Student: The target is an FHA domain-containing protein from Streptomyces.

Target sequence: MPERAVGVETPYAGRASFHRCVYGPYLIAMNTTDDRRYTLTTKGFGASTNLVNGARVGANARLRVEPGTIVVLRGR

Starting nanobody sequence: QLQLVESGGGLVQAGGSLRLSCTASGSTLFMGWFRQGPGKEREFVAYILVIVGLIYYADSVKGRFTISRDNAKNTLYLQMNSLKSEDTAVYYCAAAGGLGSSALVWGKGTRVTVSS

Tutor: All structures and binding outcomes here are computed predictions, with no measurements behind them.

Student: Numbering each chain sequentially, the first trial swaps binder Phe30 to Tyr and Leu49 to Val. Good idea or bad idea for binding?

Tutor: Bad idea; predicted binding drops. Phe30 rests against target Met30 and Ile70, and Leu49 against target Tyr26, Ile28 and Val72, but the variant cannot be placed reliably. An added hydroxyl or a shorter side chain may suit this greasy surface poorly. The start remains the working design, which changes only when a trial improves on it.

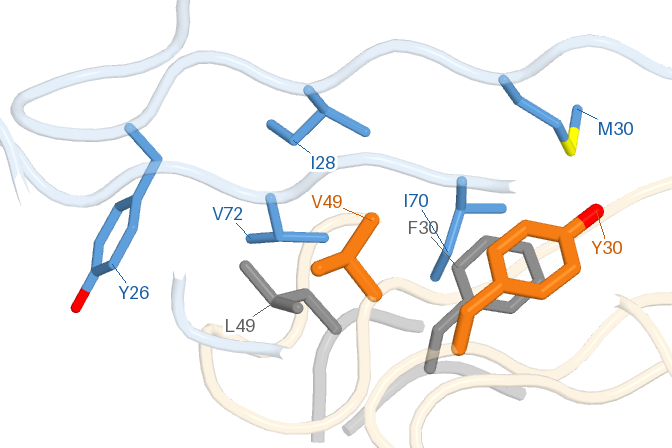
Binder Phe30 to Tyr and Leu49 to Val, old side chains gray and new ones orange, with target Tyr26, Ile28, Met30, Ile70 and Val72 in blue. In every panel, a dashed line is a polar contact in that particular model; some don't hold up in repeat predictions, and the text doesn't count them.

Student: How does binder Ser102 to Pro with Leu104 to Phe compare with the working design?

Tutor: It is predicted to outperform it, so both swaps are kept. The backbone hydrogen bonds persist, from binder 102 to target Ile70 and binder 104 to target Gly68. Pro102 adds packing against target Val52 and Thr69, while Phe104 keeps leucine's contacts and also reaches target Met30, Thr32 and Thr69. Proline may stiffen the loop while the aromatic ring covers more surface, though their contributions cannot be separated.

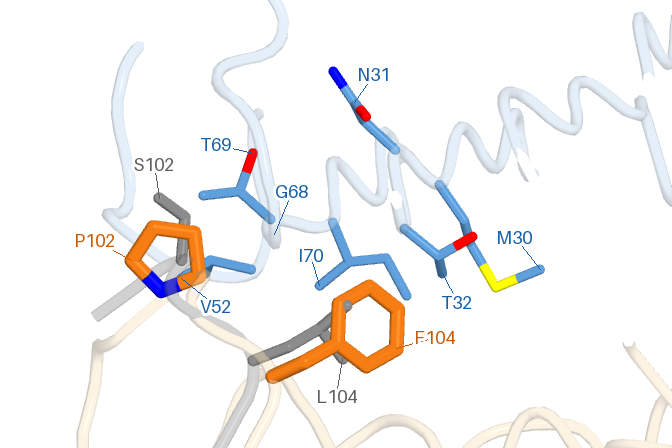
Binder Ser102 to Pro and Leu104 to Phe, with target Met30, Thr32, Val52 and Gly68 through Ile70.

Student: What is the net effect of binder Tyr56 to Phe and Pro102 to Thr?

Tutor: A net loss in predicted binding. Without its hydroxyl, the ring at binder 56 trades target His19 for Cys21, and the binder shifts. Thr102 keeps proline's contacts, so any cost there may lie in loop flexibility.

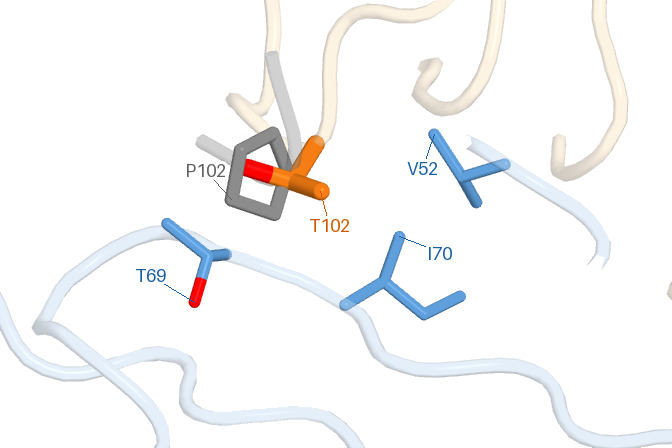
Binder Pro102 to Thr, with target Val52, Thr69 and Ile70.

Student: Which way does affinity move with binder Ala103 to Pro and Phe104 to Leu?

Tutor: Sharply downward in the prediction, with no dependable bound arrangement. Ala103 only grazes target Gly68 and Thr69, but proline could distort the backbone between two hydrogen-bonded neighbours. Leucine also gives up Phe104's broad ring, although the starting design docks with leucine there.

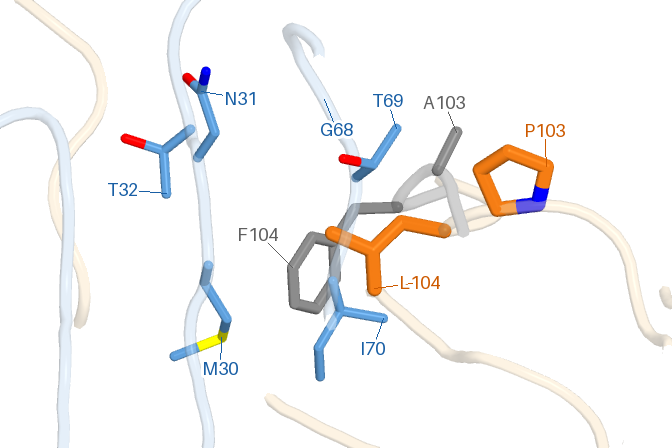
Binder Ala103 to Pro and Phe104 to Leu, with target Met30, Thr32 and Gly68 through Ile70.

Student: Is binding diminished by binder Leu49 to Phe and Ser101 to Gly?

Tutor: Yes, it is predicted to be. Phe49 meets the same target residues as leucine, Ile28 and Val72, and binder 101 still just brushes target Val52. Elsewhere, binder Leu29 loses its contact with target Val52. Extra bulk or a looser loop might disturb the fit.

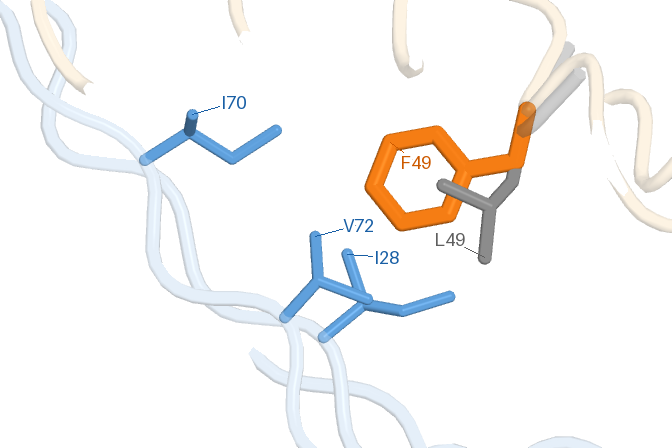
Binder Leu49 to Phe, with target Ile28, Ile70 and Val72.

Student: Binder Val50 to Phe and Gly100 to Leu: good idea or bad?

Tutor: Bad; modelled binding weakens. Neither residue at binder 50 holds a steady target contact, and Leu100, like glycine, only skims target Val52. The larger side chains gain no packing, and binder Leu29 loses touch with target Val72, so the effect may be indirect.

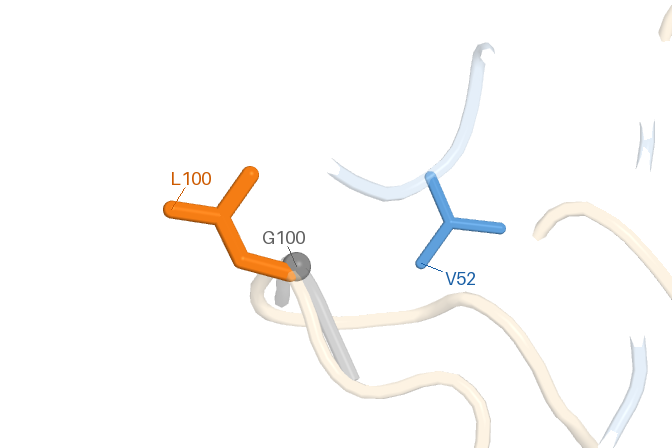
Binder Gly100 to Leu, with target Val52.

Student: How does binder Leu29 to Arg with Pro102 to Asn measure up?

Tutor: Its predicted affinity falls short of the working design's. Leu29 nestles against target Leu51, Val52 and Val72, whereas arginine offers just a hydrogen bond to that Leu51's backbone. Asn102 keeps proline's contacts and adds packing and a hydrogen bond with target Ile70. Binder Phe44 and Tyr56 gain contacts too, but binder Ala96 loses target Ile70 and binder Phe104 loses target Thr32. The additions apparently cannot repay the lost packing.

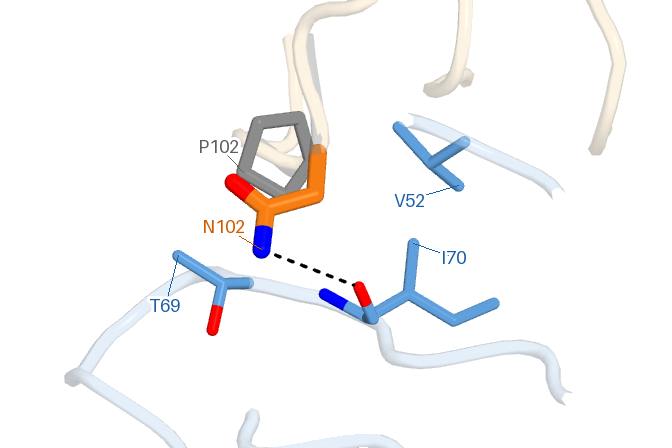
Binder Pro102 to Asn, with target Val52, Thr69 and Ile70.

Student: What is the net result of binder Gly100 to Val and Phe104 to Glu?

Tutor: A large computed loss in binding, and no trustworthy placement. Gly100 hardly meets the target, while Phe104 lies across a patch that includes target Met30 and Ile70. Burying a charge there is probably costly, though valine could also strain the loop.

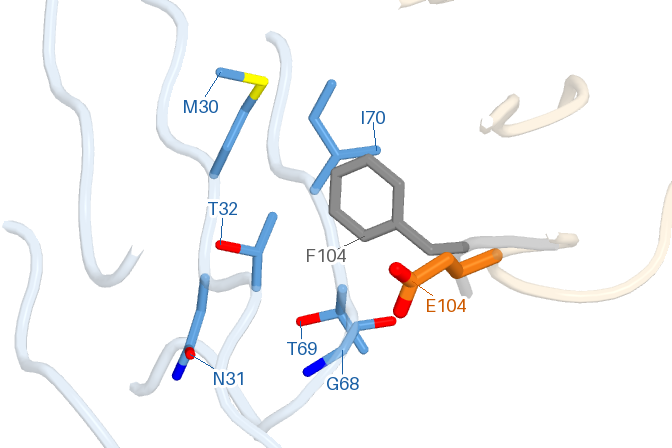
Binder Phe104 to Glu, overlaid on the working design's pose, with target Met30, Thr32 and Ile70.

Student: Where does affinity go with binder Val52 to Trp and Pro102 to Tyr?

Tutor: Steeply downward, by prediction. The binder's Val52 sits against target Tyr23 and Tyr26, and its Pro102 against target Val52 and Thr69. Large aromatics may crowd either site, but the variant's position is too uncertain to tell.

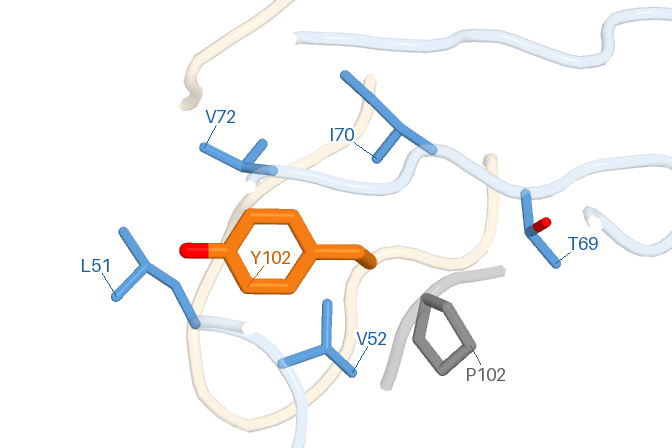
Binder Pro102 to Tyr, with target Leu51, Val52, Thr69, Ile70 and Val72.

Student: Does binding suffer with binder Gly100 to Leu and Phe104 to Trp?

Tutor: Yes, greatly in the model, and no convincing complex emerges. Tryptophan may fit badly where Phe104 lies against target Met30, Thr32 and Ile70. Binder Leu100 also appears in an earlier losing trial, so it may share the blame.

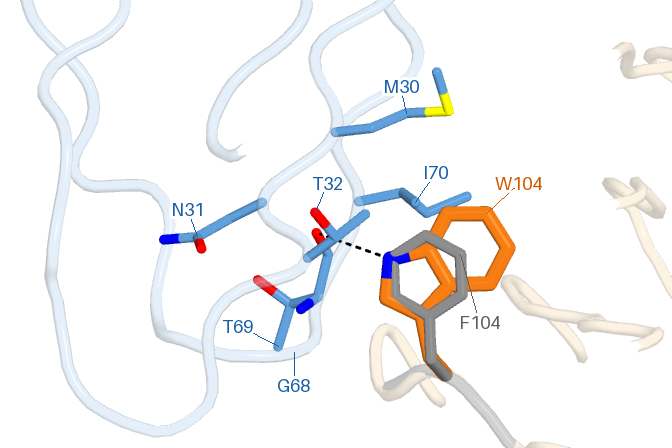
Binder Phe104 to Trp, with target Met30, Thr32 and Gly68 through Ile70.

Student: Is binder Tyr56 to Gln with Ala103 to Arg a good idea or a bad one?

Tutor: A good one; predicted affinity rises, and both swaps join the working design. The contacts do not explain why. Tyr56 leans on target His19, whereas glutamine only grazes target Cys21 and Tyr23. Arg103, like alanine, scarcely meets target Gly68 and Thr69.

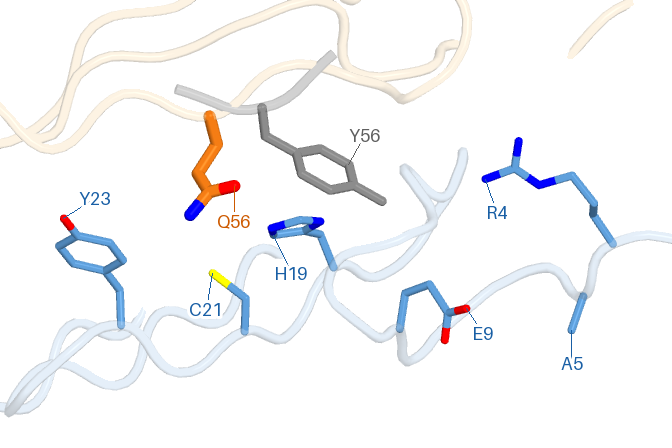
Binder Tyr56 to Gln, with target His19, Cys21 and Tyr23.

Student: How does binder Leu54 to Val with Gly100 to Tyr compare with this new working design?

Tutor: It matches it closely in predicted binding, so neither swap is kept. Val54 touches target Tyr26 as well as leucine's partner, target Tyr23, with no evident benefit. Tyr100, for all its size, still only brushes target Val52.

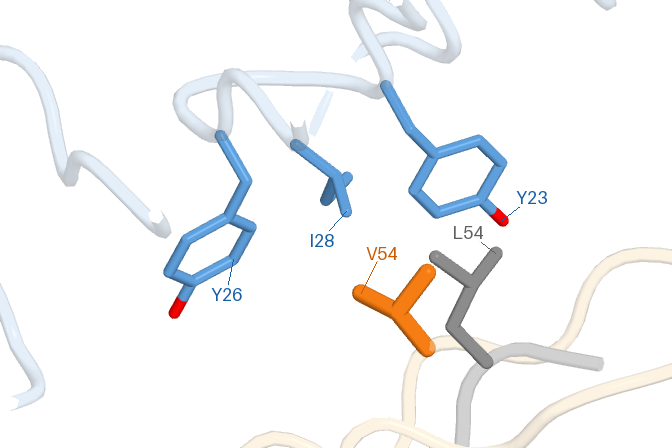
Binder Leu54 to Val, with target Tyr23, Tyr26 and Ile28.

Student: What do binder Arg103 to Leu and Phe104 to Trp do on balance?

Tutor: They bring a large loss in predicted binding. Binder 103 stays at the margin. Trp104 keeps the hydrogen bond to target Gly68 and most of the packing but loses target Ile70, while binder Val52 picks up target Tyr23. Both trials with Trp104 fare very poorly, suggesting that the site prefers the smaller ring, though each carries another swap.

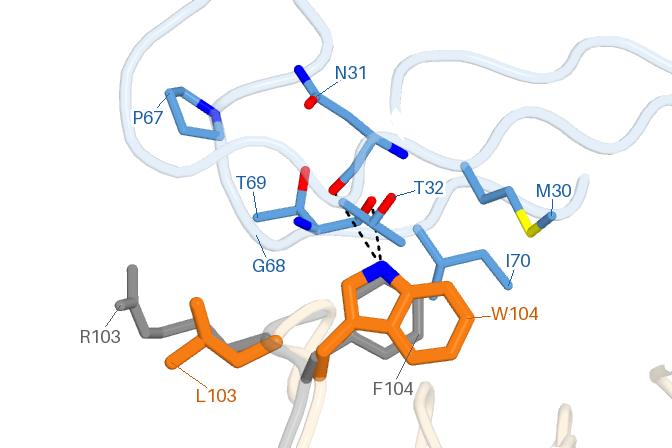
Binder Arg103 to Leu and Phe104 to Trp, with target Met30, Thr32 and Pro67 through Ile70.

Student: In which direction do binder Gly97 to Thr and Arg103 to Lys take affinity?

Tutor: Downward, as computed. Lys103 keeps the charge and the light contacts, while Thr97 loses glycine's faint touch on target Val52 and Ile70. The binder moves: its Phe44 gains target Met30 and its Gly100 forms a backbone hydrogen bond with target Val52, but its Leu29 leaves target Leu51 and Val72, and its Ala96 leaves target Ile70. Perhaps there is little room for a side chain at binder 97.

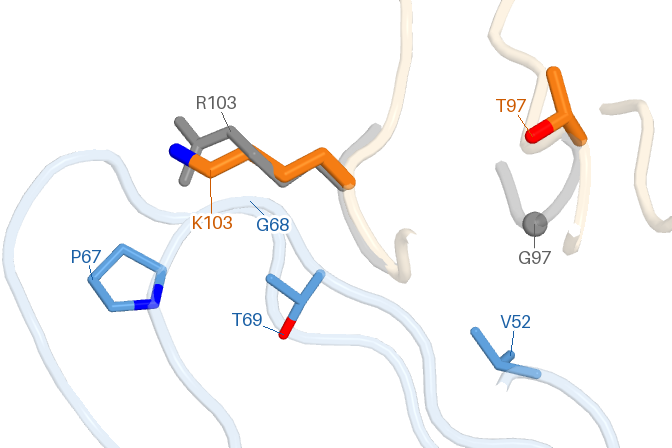
Binder Gly97 to Thr and Arg103 to Lys, with target Val52, Pro67, Gly68 and Thr69.

Student: Is binding reduced with binder Gly100 to Arg and Arg103 to Pro?

Tutor: Yes, the predicted drop is severe, and the variant has no reliable docking. Both original residues touch the target only lightly, which points toward loop shape. Proline at binder 103 again accompanies a large loss, though Arg100 may contribute.

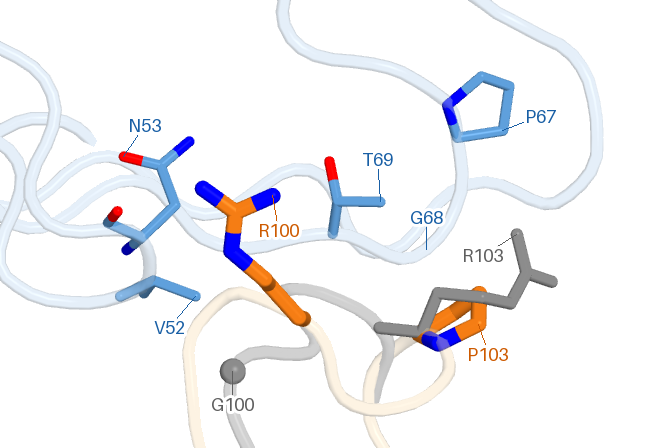
Binder Gly100 to Arg and Arg103 to Pro, overlaid on the working design's pose, with target Val52, Asn53, Gly68 and Thr69.

Student: Binder Pro102 to Thr and Arg103 to Glu: good move or bad?

Tutor: Bad; expected binding drops a long way. Thr102 retains target Val52 and the hydrogen bond to target Ile70 but loses target Thr69. Glu103 remains peripheral. Reversing that charge may add to the cost of a looser loop, but no salt bridge at binder 103 accounts for it.

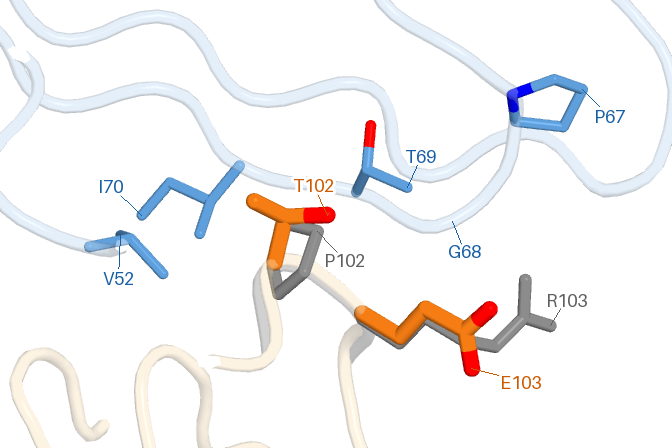
Binder Pro102 to Thr and Arg103 to Glu, with target Val52 and Pro67 through Ile70.

Student: How does binder Val52 to Phe with Gly100 to Tyr stand against the working design?

Tutor: It falls short in predicted affinity. Phe52 keeps valine's contact with target Tyr26 and adds target Leu51, while Tyr100 only skims target Val52. Since Tyr100 also appears in the neutral trial, the bulkier Phe52 is the likelier cause, despite its added contact.

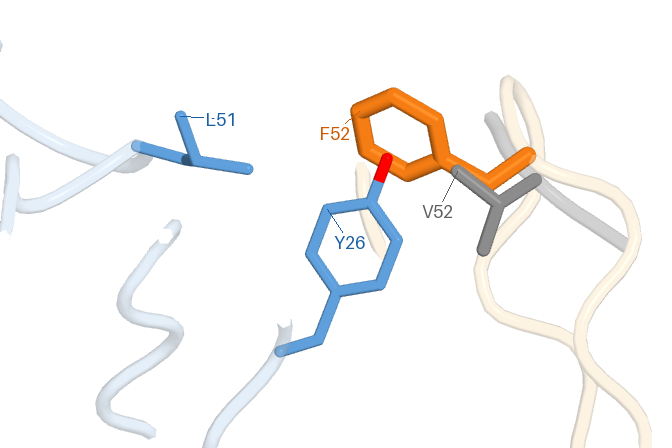
Binder Val52 to Phe, with target Tyr26 and Leu51.

Student: What is the overall effect of binder Leu54 to Val and Ser101 to Ile?

Tutor: A heavy loss in modelled binding. Val54 again touches target Tyr23 and Tyr26, while Ile101 loses serine's slight contact with target Val52. The binder repositions, and its Pro102 gains packing with target Ile70, but its Ala96 loses that residue and its Leu29 loses target Leu51 and Val72. Val54 is tolerated in the neutral trial, so suspicion falls on Ile101.

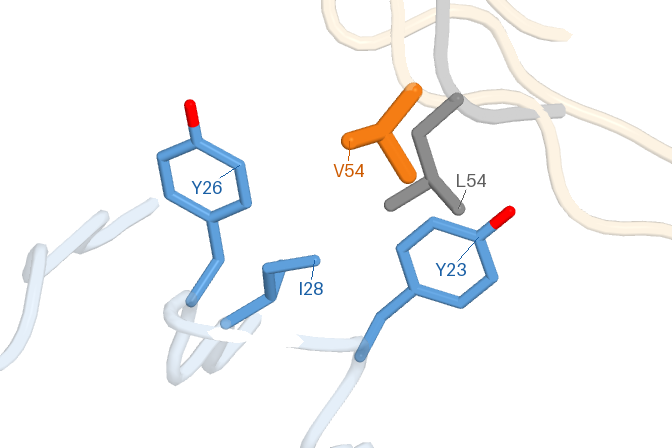
Binder Leu54 to Val, with target Tyr23, Tyr26 and Ile28.

Student: Which way does affinity move with binder Ile51 to Glu and Leu54 to Ile?

Tutor: Upward in the prediction, and both swaps are kept. Ile51 just grazes target Leu51, and glutamate has no lasting target contact. Ile54 spans target Tyr23 and Tyr26, where leucine meets only the first. Valine reaches both without a gain, so that contact alone is not the explanation. Isoleucine's shape or the new charge at binder 51 might help.

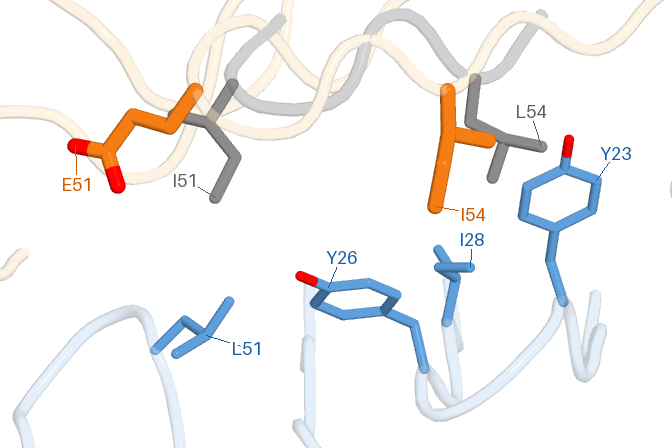
Binder Ile51 to Glu and Leu54 to Ile, with target Tyr23, Tyr26, Ile28 and Leu51.

Student: Which design comes out best overall?

Tutor: The binder carrying Ile51 to Glu, Leu54 to Ile, Tyr56 to Gln, Ser102 to Pro, Ala103 to Arg and Leu104 to Phe. It is predicted to bind far better than the start, with moderate confidence in its interface.

Final sequence: QLQLVESGGGLVQAGGSLRLSCTASGSTLFMGWFRQGPGKEREFVAYILVEVGIIQYADSVKGRFTISRDNAKNTLYLQMNSLKSEDTAVYYCAAAGGLGSPRFVWGKGTRVTVSS

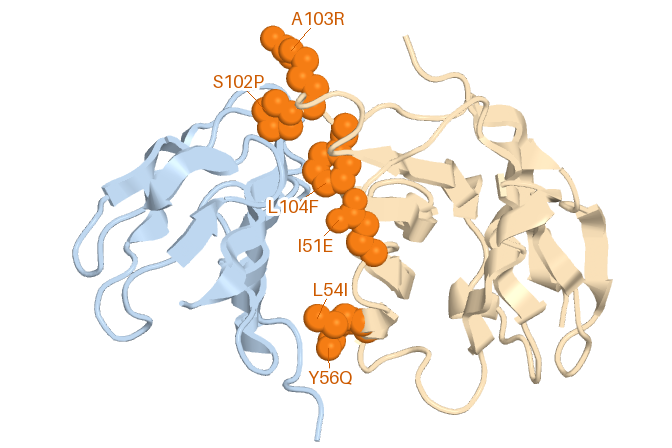
The final complex, target pale blue and binder pale orange, with side chains that differ from the start as orange spheres.

Student: What does this target want from a binder?

Tutor: The predictions favor a loop that hydrogen-bonds through its backbone to target Gly68 and Ile70, with rigid proline at binder 102 and phenylalanine at 104. Hydrophobic packing surrounds it: binder Leu29 against target Leu51 and Val72, binder Phe30 and Phe34 against target Met30, binder Leu49 against target Ile28 and Val72, and binder Ala96 against target Ile70. Branched aliphatics, binder Val52 and Ile54, suit the patch at target Tyr23 and Tyr26. Binder Glu41 and Asp59 form salt bridges with target Arg15 and Arg4, respectively, though no trial tests them. Binder Glu51, Gln56 and Arg103 belong to favored pairs of swaps, for reasons the contacts leave open.

Because every swap comes paired, what to avoid is an inference. The predictions disfavor tryptophan or glutamate at binder 104, proline at 103, replacing Pro102, aromatics at binder 52, and loop changes that pull binder Leu29 and Ala96 off the target.